Designing a minibinder against bacteriophage Gp15

A phenylalanine on one of the target's helices was the most distinctive residue of this site, offering a flat, nonpolar ring for a binder to lean on. The target was the bacteriophage Gp15 protein from Oscillospiraceae, possibly just one domain of it, and the binder was a 68-residue miniprotein with two helices. All structures here were computed, and every effect came from comparing predicted interfaces rather than from measurement.

Target sequence: MSYRIPHALEVGGRSWDIRTEYRTILNIISRLQDESKHPQVRVFVALSLFYVDFAAMPQTLYEEAADQMMWFIACGEEDDGRPSPKLIYWDYDANMIASDINKVAGREIRGAEPLHWWTFIGLYCAIGEGQLSAVVSIRDKLARGKKLEKWEQEFLSRNKRKVIPKKKRTAEEQAEVDRINALIDGR

Starting binder: KLTVEEFEAALQRIMKRYEEDVEEVREAFRSSGGSSSRSSARAIRAINEIQDEAMKEMFKLASLLRIE

The two are predicted to dock like this:
Amino acid sequence: MSYRIPHALEVGGRSWDIRTEYRTILNIISRLQDESKHPQVRVFVALSLFYVDFAAMPQTLYEEAADQMMWFIACGEEDDGRPSPKLIYWDYDANMIASDINKVAGREIRGAEPLHWWTFIGLYCAIGEGQLSAVVSIRDKLARGKKLEKWEQEFLSRNKRKVIPKKKRTAEEQAEVDRINALIDGR
Amino acid sequence: KLTVEEFEAALQRIMKRYEEDVEEVREAFRSSGGSSSRSSARAIRAINEIQDEAMKEMFKLASLLRIE
């Protein structure tokens, strides 16, 4: 049925139960994007969090399982592999996102009740005009080299921290920051 | 049982050890003059054994993970 949302995925000819709750999926995304960890560790942790019975999954299935997991995260949309700019920073934008989604959902979504990832993304896509949409539009224009309108320039100048995320530091970058801070404090 | 953070940290330690062990094999191969097919086959077997052991450790950890 086109209106059904998945709670299990086919891997190796078997149906495997998955964790569909949006906070679980956001955690998986965050761990997959954490460049301080070995790529194999990122994937292994992600698969462990995603598939309920991962400990029973044969290693020979892991590549297909990862492909199916990425399909689920993309809400069933096939991606042709083209790079696209990162416009949403789930952790950095969390308060804006939750505020806007609560308005659309008519309730606080950060409560104890589970919410399926595809439903969460549907609510996210239903967010109308507002602060988040302005942030995303400006990020897209900056990434593509497009001209900002006057109101967008004014929004950016007043809201730079909302629009331009601070880079997550690598361990090497963090060590350099710590060294500099120690020198400053020692002055 | 392990938290997700403990599980991830343990996996990271396994992968670090794996990479160090593989590099030791590669350095030993380079130091031996490293171009005979017998020397290459020995290095490949050693790397495969290191990989198999790392995978066994990772599988064992997966059975200990507790997700609330």
């Amino acid at each position: 049925m086109s209106y059904r949302i998945p709670h299990a995925l086919e891997v190796g000819g078997r149906s495997w139960d998955i964790r569909t709750e949006y906070r679980t999926i956001l955690n998986i995304i965050s761990r997959l994007q954490d460049e301080s960890k070995h790529p194999q560790v990122r994937v292994f942790v992600a698969l462990s969090l995603f598939y309920v019975d991962f400990a029973a999954m044969p290693q020979t299935l892991y590549e297909e399982a990862a492909d199916q997991m990425m399909w689920f995260i993309a809400c069933g949309e096939e991606d042709d592999g083209r790079p696209s700019p990162k416009l949403i920073y789930w952790d950095y934008d969390a308060n804006m996102i939750a505020s806007d989604i609560n308005k659309v959902a008519g309730r606080e979504i950060r409560g104890a009740e589970p919410l399926h990832w595809w439903t969460f993304i549907g609510l996210y896509c239903a967010i109308g005009e507002g602060q988040l949409s302005a942030v995303v539009s400006i990020r897209d224009k900056l990434a593509r080299g497009k001209k900002l309108e006057k109101w967008e320039q004014e929004f950016l100048s007043r809201n730079k921290r909302k629009v331009i995320p601070k880079k997550k530091r690598t361990a090497e970058e963090q060590a350099e920051v710590d060294r500099i801070n120690a020198l400053i404090d020692g002055r | 049982k392990l938290t997700v953070e403990e599980f991830e940290a343990a996996l990271q330690r396994i992968m670090k050890r794996y990479e160090e062990d593989v590099e030791e094999v590669r350095e030993a191969f380079r130091s031996s003059g490293g171009s005979s097919s017998r020397s290459s086959a020995r290095a490949i077997r050693a790397i495969n054994e290191i990989q198999d052991e790392a995978m066994k450790e990772m599988f064992k950890l997966a059975s200990l993970l507790r997700i609330e």

The phenylalanine was target F44. In the starting model, the binder's F7, L11, M58, F59 and A62 gathered around it. The binder's first helix also ran past target V41, V45 and L49, and set E5 and E8 against target R31 and E19 against target H38. Each step changed the current lead, meaning the best design so far, and changes were carried forward only if they improved on it.

The first step was Q51Y, on the binder's second helix, where the glutamine had no steady contact with the target. Relative to the starting design, the change seemed to favor complex formation in the model, and the variant became the current lead. The tyrosine lay against target Q40, while binder M55 gained contacts with target F44 and Y62, and binder A62 with target A55. The larger ring may have bridged a gap and helped the helix settle.

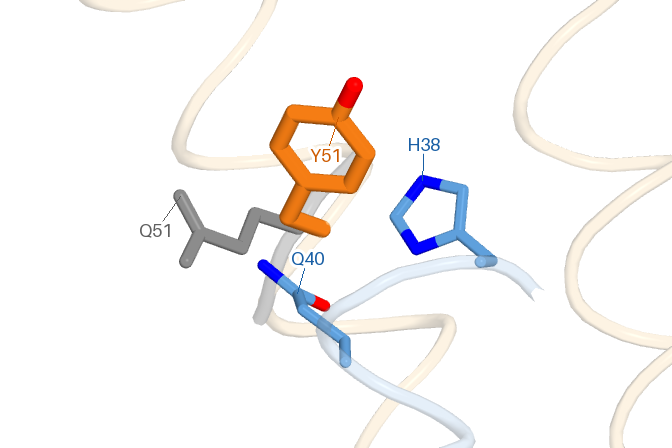
Q51Y near target H38 and Q40, with the old side chain in gray, the new one in orange and target residues in blue. Only one of the repeated predictions is pictured each time, with dashes for its possible hydrogen bonds; the text counts only contacts that most of the models share.

Next came L11F, in the first helix, where the leucine rested against target V41 and F44. Binding was evaluated computationally, and the change hurt it badly. The model could no longer place the binder with confidence. Phenylalanine is hydrophobic too, so the likely trouble was fitting a bigger, rigid ring into a space that suited leucine.

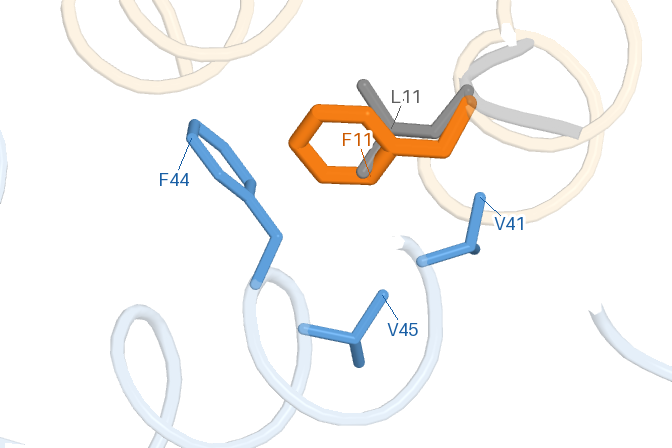
L11F beside target V41, F44 and V45.

The following step combined L11K, Y51E and I67L. Besides the leucine on target V41 and F44, it replaced the tyrosine on target Q40 and an isoleucine in the binder's tail that touched target R19 and L49. The variant showed sharply reduced predicted binding, with no reliable docked arrangement. Burying a lysine among nonpolar groups is costly, although the other changes could have contributed.

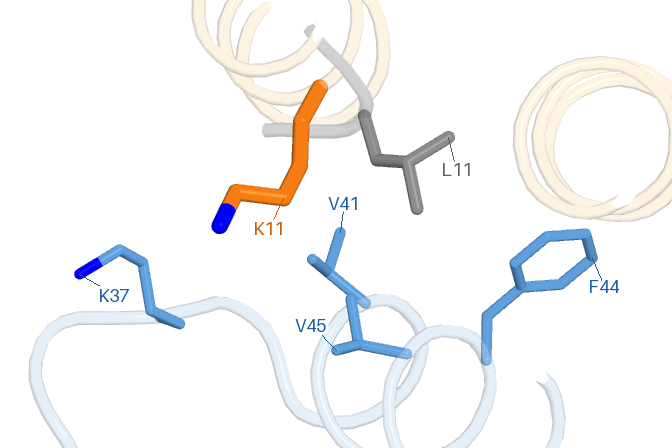
L11K among target K37, V41, F44 and V45.

V22A shortened a first-helix side chain that made no lasting contact with the target. By the model's reckoning, the variant was about as good a binder as the current lead, which stayed in place. The alanine did not engage the target either, so there was presumably little to gain or lose.

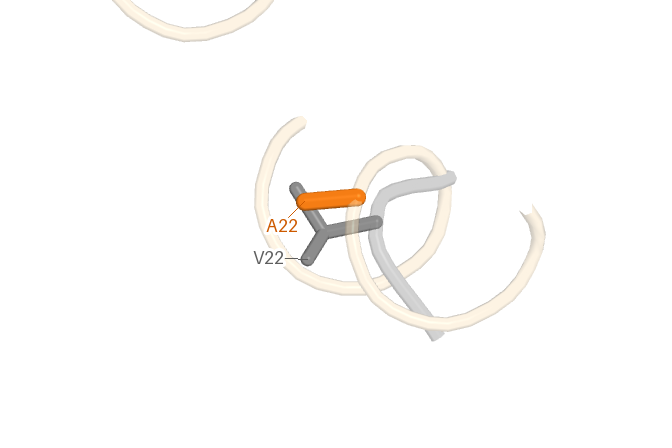
V22A, with no target residue close enough to be drawn.

L11V, Y51I and S63N were then made together. The old residues touched target V41 and F44, target Q40 and, only faintly, target A55, respectively. The model suggested that affinity fell far below that of the current lead, and it gave no trustworthy pose. Valine is shorter than leucine and less comfortable in a helix, so it may have left a cavity, but its effect could not be separated from the rest.

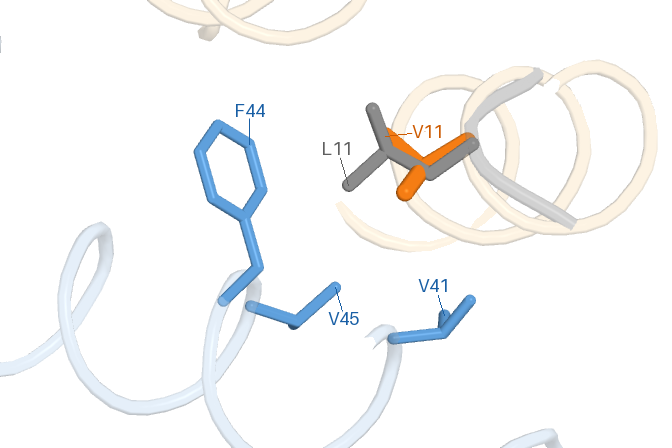
L11V next to target V41, F44 and V45.

E20R reversed a charge on the first helix, where the glutamate had no steady partner on the target. The predicted call was essentially no effect on binding, and the change was not kept. The arginine found no partner either, probably because this position faced solvent.

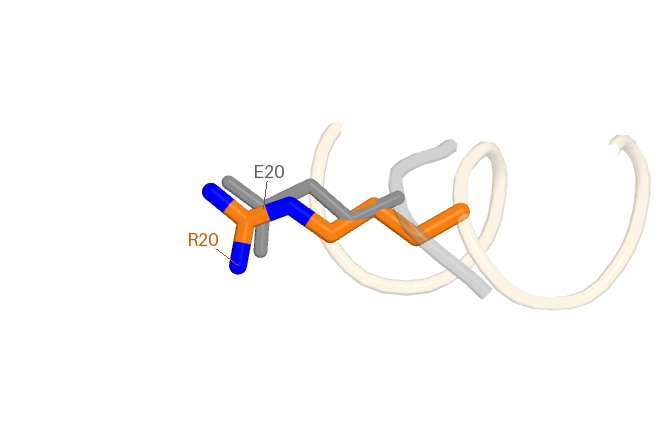
E20R, with no target residue within drawing range.

Another step joined L11Y, M58L and F59M. Binder L11 and M58 both touched target F44, L11 also met V41, and binder F59 lay on target A55 and Y62. Relative to the current lead, the set seemed to strongly disfavor complex formation, and the predicted pose became uncertain. Tyrosine could have crowded position 11, as phenylalanine apparently had, though much of the nonpolar face was altered at once.

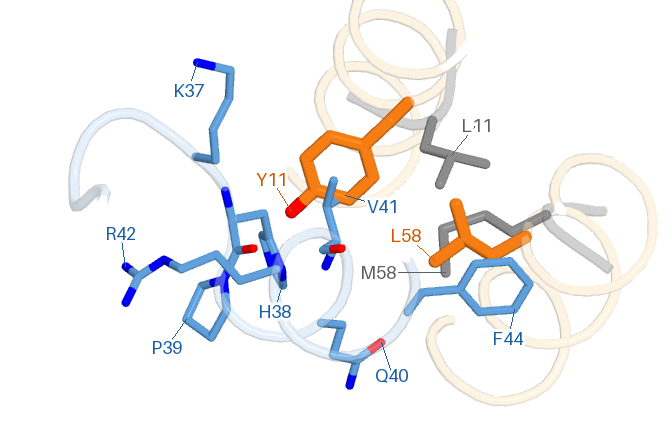
L11Y and M58L, with target residues including Q40, V41 and F44.

M15L replaced a first-helix methionine lying across target H38, Q40 and V41. When binding was evaluated in the model, the change hurt it greatly. Leucine still touched H38 and V41 but missed Q40. Binder Q12 picked up target V41, while binder E19 stopped packing against target H38 and binder A62 left target A55. Methionine's long, flexible chain may have followed this surface better, but these modest shifts did not fully explain so large a loss.

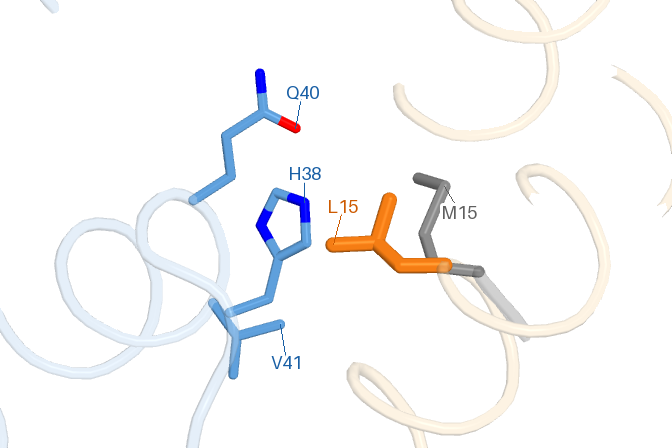
M15L against target H38, Q40 and V41.

V4I, Q12A and E19D all lay along the first helix. The valine touched target R31 and L49, the glutamine met target K37 and hydrogen-bonded to the backbone of H38, and the glutamate hydrogen-bonded to H38 as well. The variant showed reduced binding in the prediction. Isoleucine touched V45 and L49, but alanine only grazed V41 and aspartate only grazed H38. Binder M55 also lost target F44, and binder L65 lost target S48. Giving up the hydrogen bonds to the H38 loop was a plausible cause.

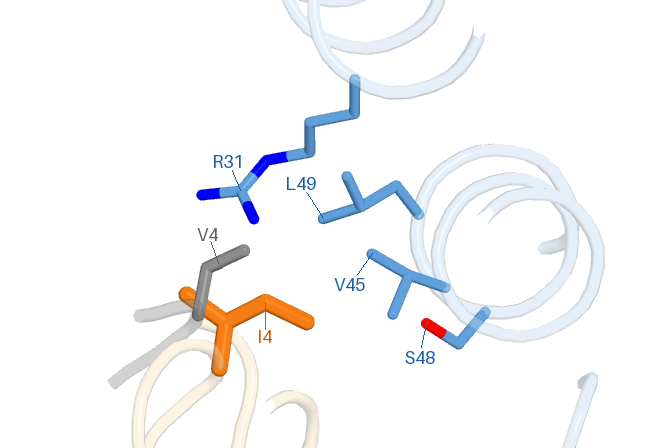
V4I near target R31, V45, S48 and L49.

K1M, F59I and S63K came next. The terminal lysine had no steady target contact, the phenylalanine lay on target A55 and Y62, and the serine brushed A55. By the model's reckoning, this variant was a stronger binder, and it became the current lead with all three changes. Binder I59 touched target F44, Q59 and Y62, whereas M1 stayed clear and K63 merely brushed A55. Binder V4, A62 and L65 lost their respective contacts with target R31, A55 and S48. The compact isoleucine may have fitted better between the target's rings, but it was never tested alone.

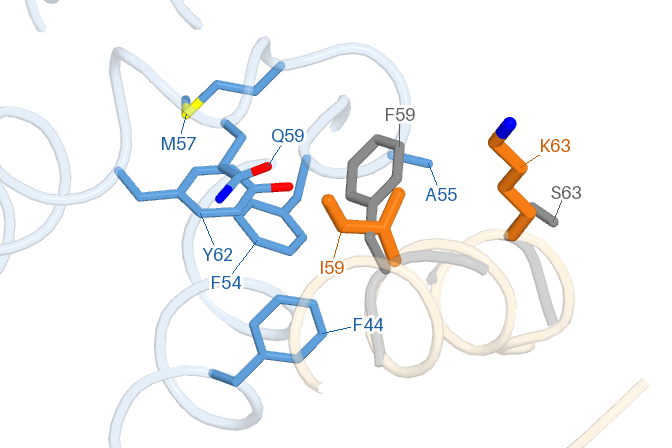
F59I and S63K, with target residues including F44, A55, Q59 and Y62.

On this new lead, L11Y was combined with I59L and I67Q. The old side chains touched target V41 and F44, the patch of target F44, Q59 and Y62, and target R19 and L49, respectively. The model suggested much lower affinity and could not settle on a pose. Crowding at position 11 again offered an explanation, as did a polar glutamine beside target L49.

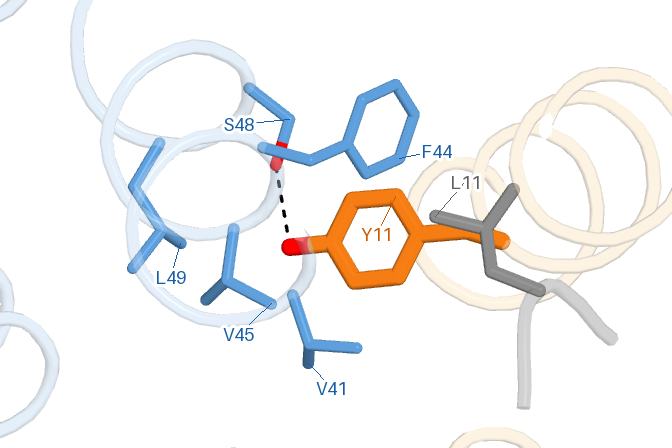
L11Y near target V41, F44, V45, S48 and L49.

I44F altered the binder's own position 44, in the second helix, where isoleucine made no steady target contact. The prediction was for roughly unchanged binding, so the current lead stood. The new ring stayed away from the target, and the extra hydrophobic surface apparently had nothing there to cover.

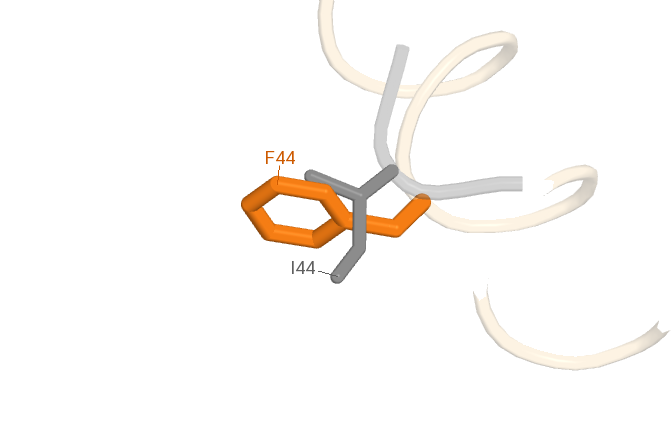
Binder I44F, with no target residue near enough to appear.

M15Q, M55V and A62W involved both helices. Binder M15 touched target H38, Q40 and V41, binder M55 touched target F44, Q59 and Y62, and binder A62 touched target F44 and F54. Against the current lead, the combination seemed to disfavor complex formation heavily, leaving no dependable model of the complex. Added polarity, shorter reach or tryptophan's bulk could each have been responsible.

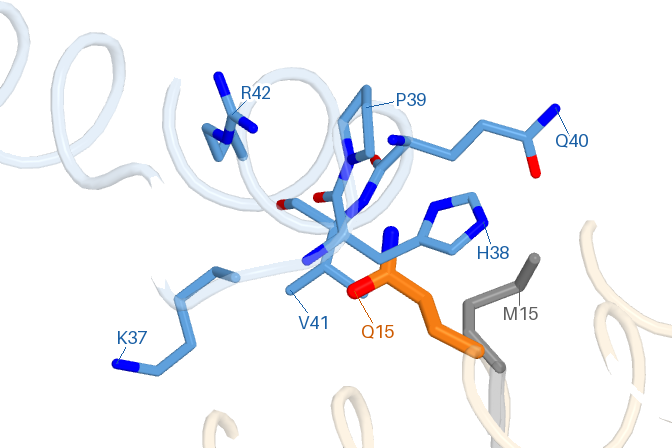
M15Q, with target residues including H38, Q40 and V41.

E8K replaced a first-helix glutamate that formed a salt bridge with target R31, lay against K37 and V45, and sat close to the like-charged D34. Evaluated in the model, the change hurt binding severely, and the binder had no convincing placement. Lysine would have removed the salt bridge and put positive charge near R31 and K37, probably outweighing any attraction to D34.

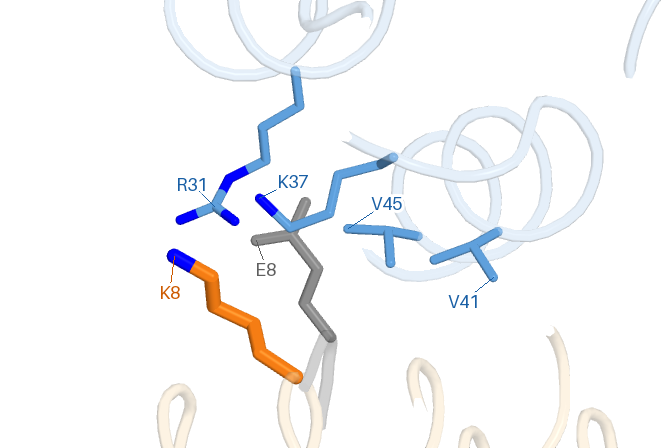
E8K among target R31, K37, V41 and V45.

E8W exchanged the same glutamate, the partner of target R31, for a large neutral ring. The variant showed far weaker predicted binding, again without a credible pose. Charge repulsion could not explain this result, so the lost salt bridge was the likely common factor, perhaps compounded by bulk.

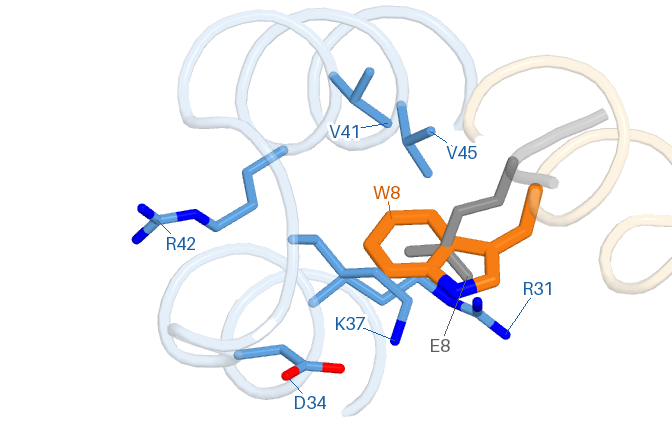
E8W, with target residues including R31, D34, K37 and V45.

E19D was then tried alone, shortening the glutamate that rested on target H38 and hydrogen-bonded to it. As the model reckoned it, the variant bound about as well as the current lead, and it was not adopted. Aspartate kept the hydrogen bond without the packing, so either acid seemed adequate. This hinted that the earlier loss with V4I, Q12A and E19D depended on the other changes, although the lead had since changed.

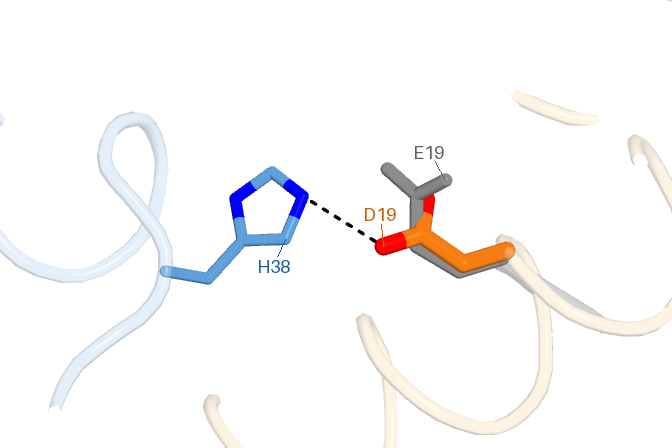
E19D beside target H38.

E8R, L11D and I59G removed the glutamate paired with target R31, the leucine on target V41 and F44, and the isoleucine on target F44, Q59 and Y62. The model put affinity far lower than before and found no secure pose. Any of these could have sufficed, since arginine would face arginine, aspartate would meet a nonpolar patch, and glycine would leave a hole and loosen the helix.

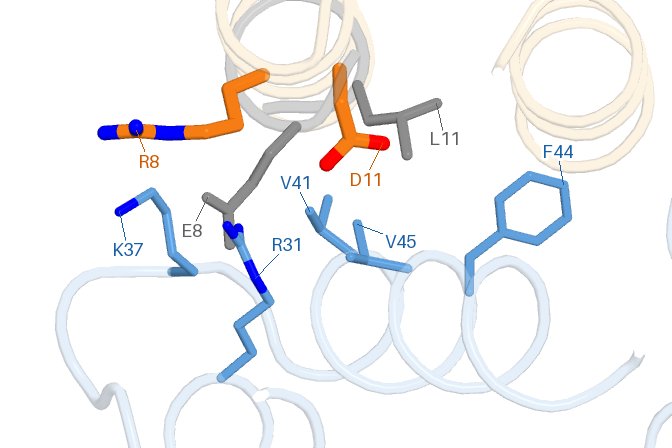
E8R and L11D near target R31, K37, V41, F44 and V45.

F7A, Q12M and A62S were made together. The phenylalanine covered target F44, V45 and S48, the glutamine met target K37 and the H38 backbone, and the alanine touched target F44 and F54. The predicted call was reduced binding, and the current lead was retained. Binder A7 lost steady contact, M12 touched target K37, H38 and V41 without the hydrogen bond, and S62 kept only F44. The methionine's packing apparently did not make up for what was removed.

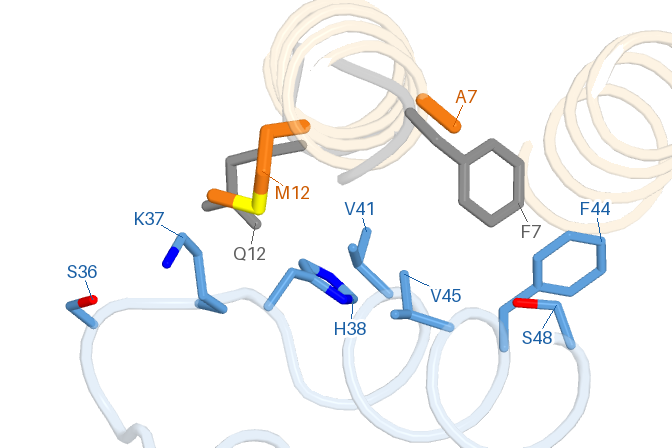
Q12M and F7A, with target residues including K37, H38, V41, F44 and V45.

The best design overall carried Q51Y together with K1M, F59I and S63K. It was predicted to bind better than the start, with a confidently modelled interface, although the contact between binder Y51 and target Q40 was no longer steady.

Final binder: MLTVEEFEAALQRIMKRYEEDVEEVREAFRSSGGSSSRSSARAIRAINEIYDEAMKEMIKLAKLLRIE

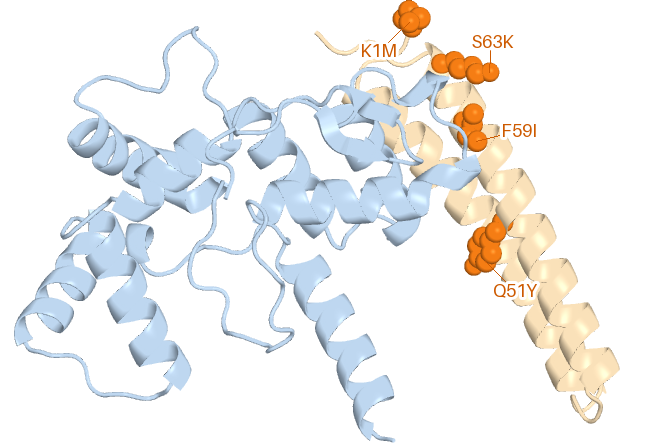
The whole final complex, with the target in pale blue, the binder in pale orange and side chains that differ from the start as orange spheres.

The predictions favored a closely fitted nonpolar cover for target F44 and its neighbors, supplied by binder F7, L11, M55, M58, I59 and the small A62, with V4 and I67 on target L49. The clearest single-change evidence favored leucine over phenylalanine at binder position 11, methionine over leucine at 15, glutamate at 8 opposite target R31, and tyrosine over glutamine at 51. Around target H38, the models were content with either acid at binder position 19 and, less certainly, preferred a hydrogen-bonding glutamine at 12. Binder positions 20, 22 and 44 tolerated the changes tried. The predictions argued against a positive charge or a bulky ring at position 8, and against replacing L11, since every variant that did so was computed to bind far more weakly.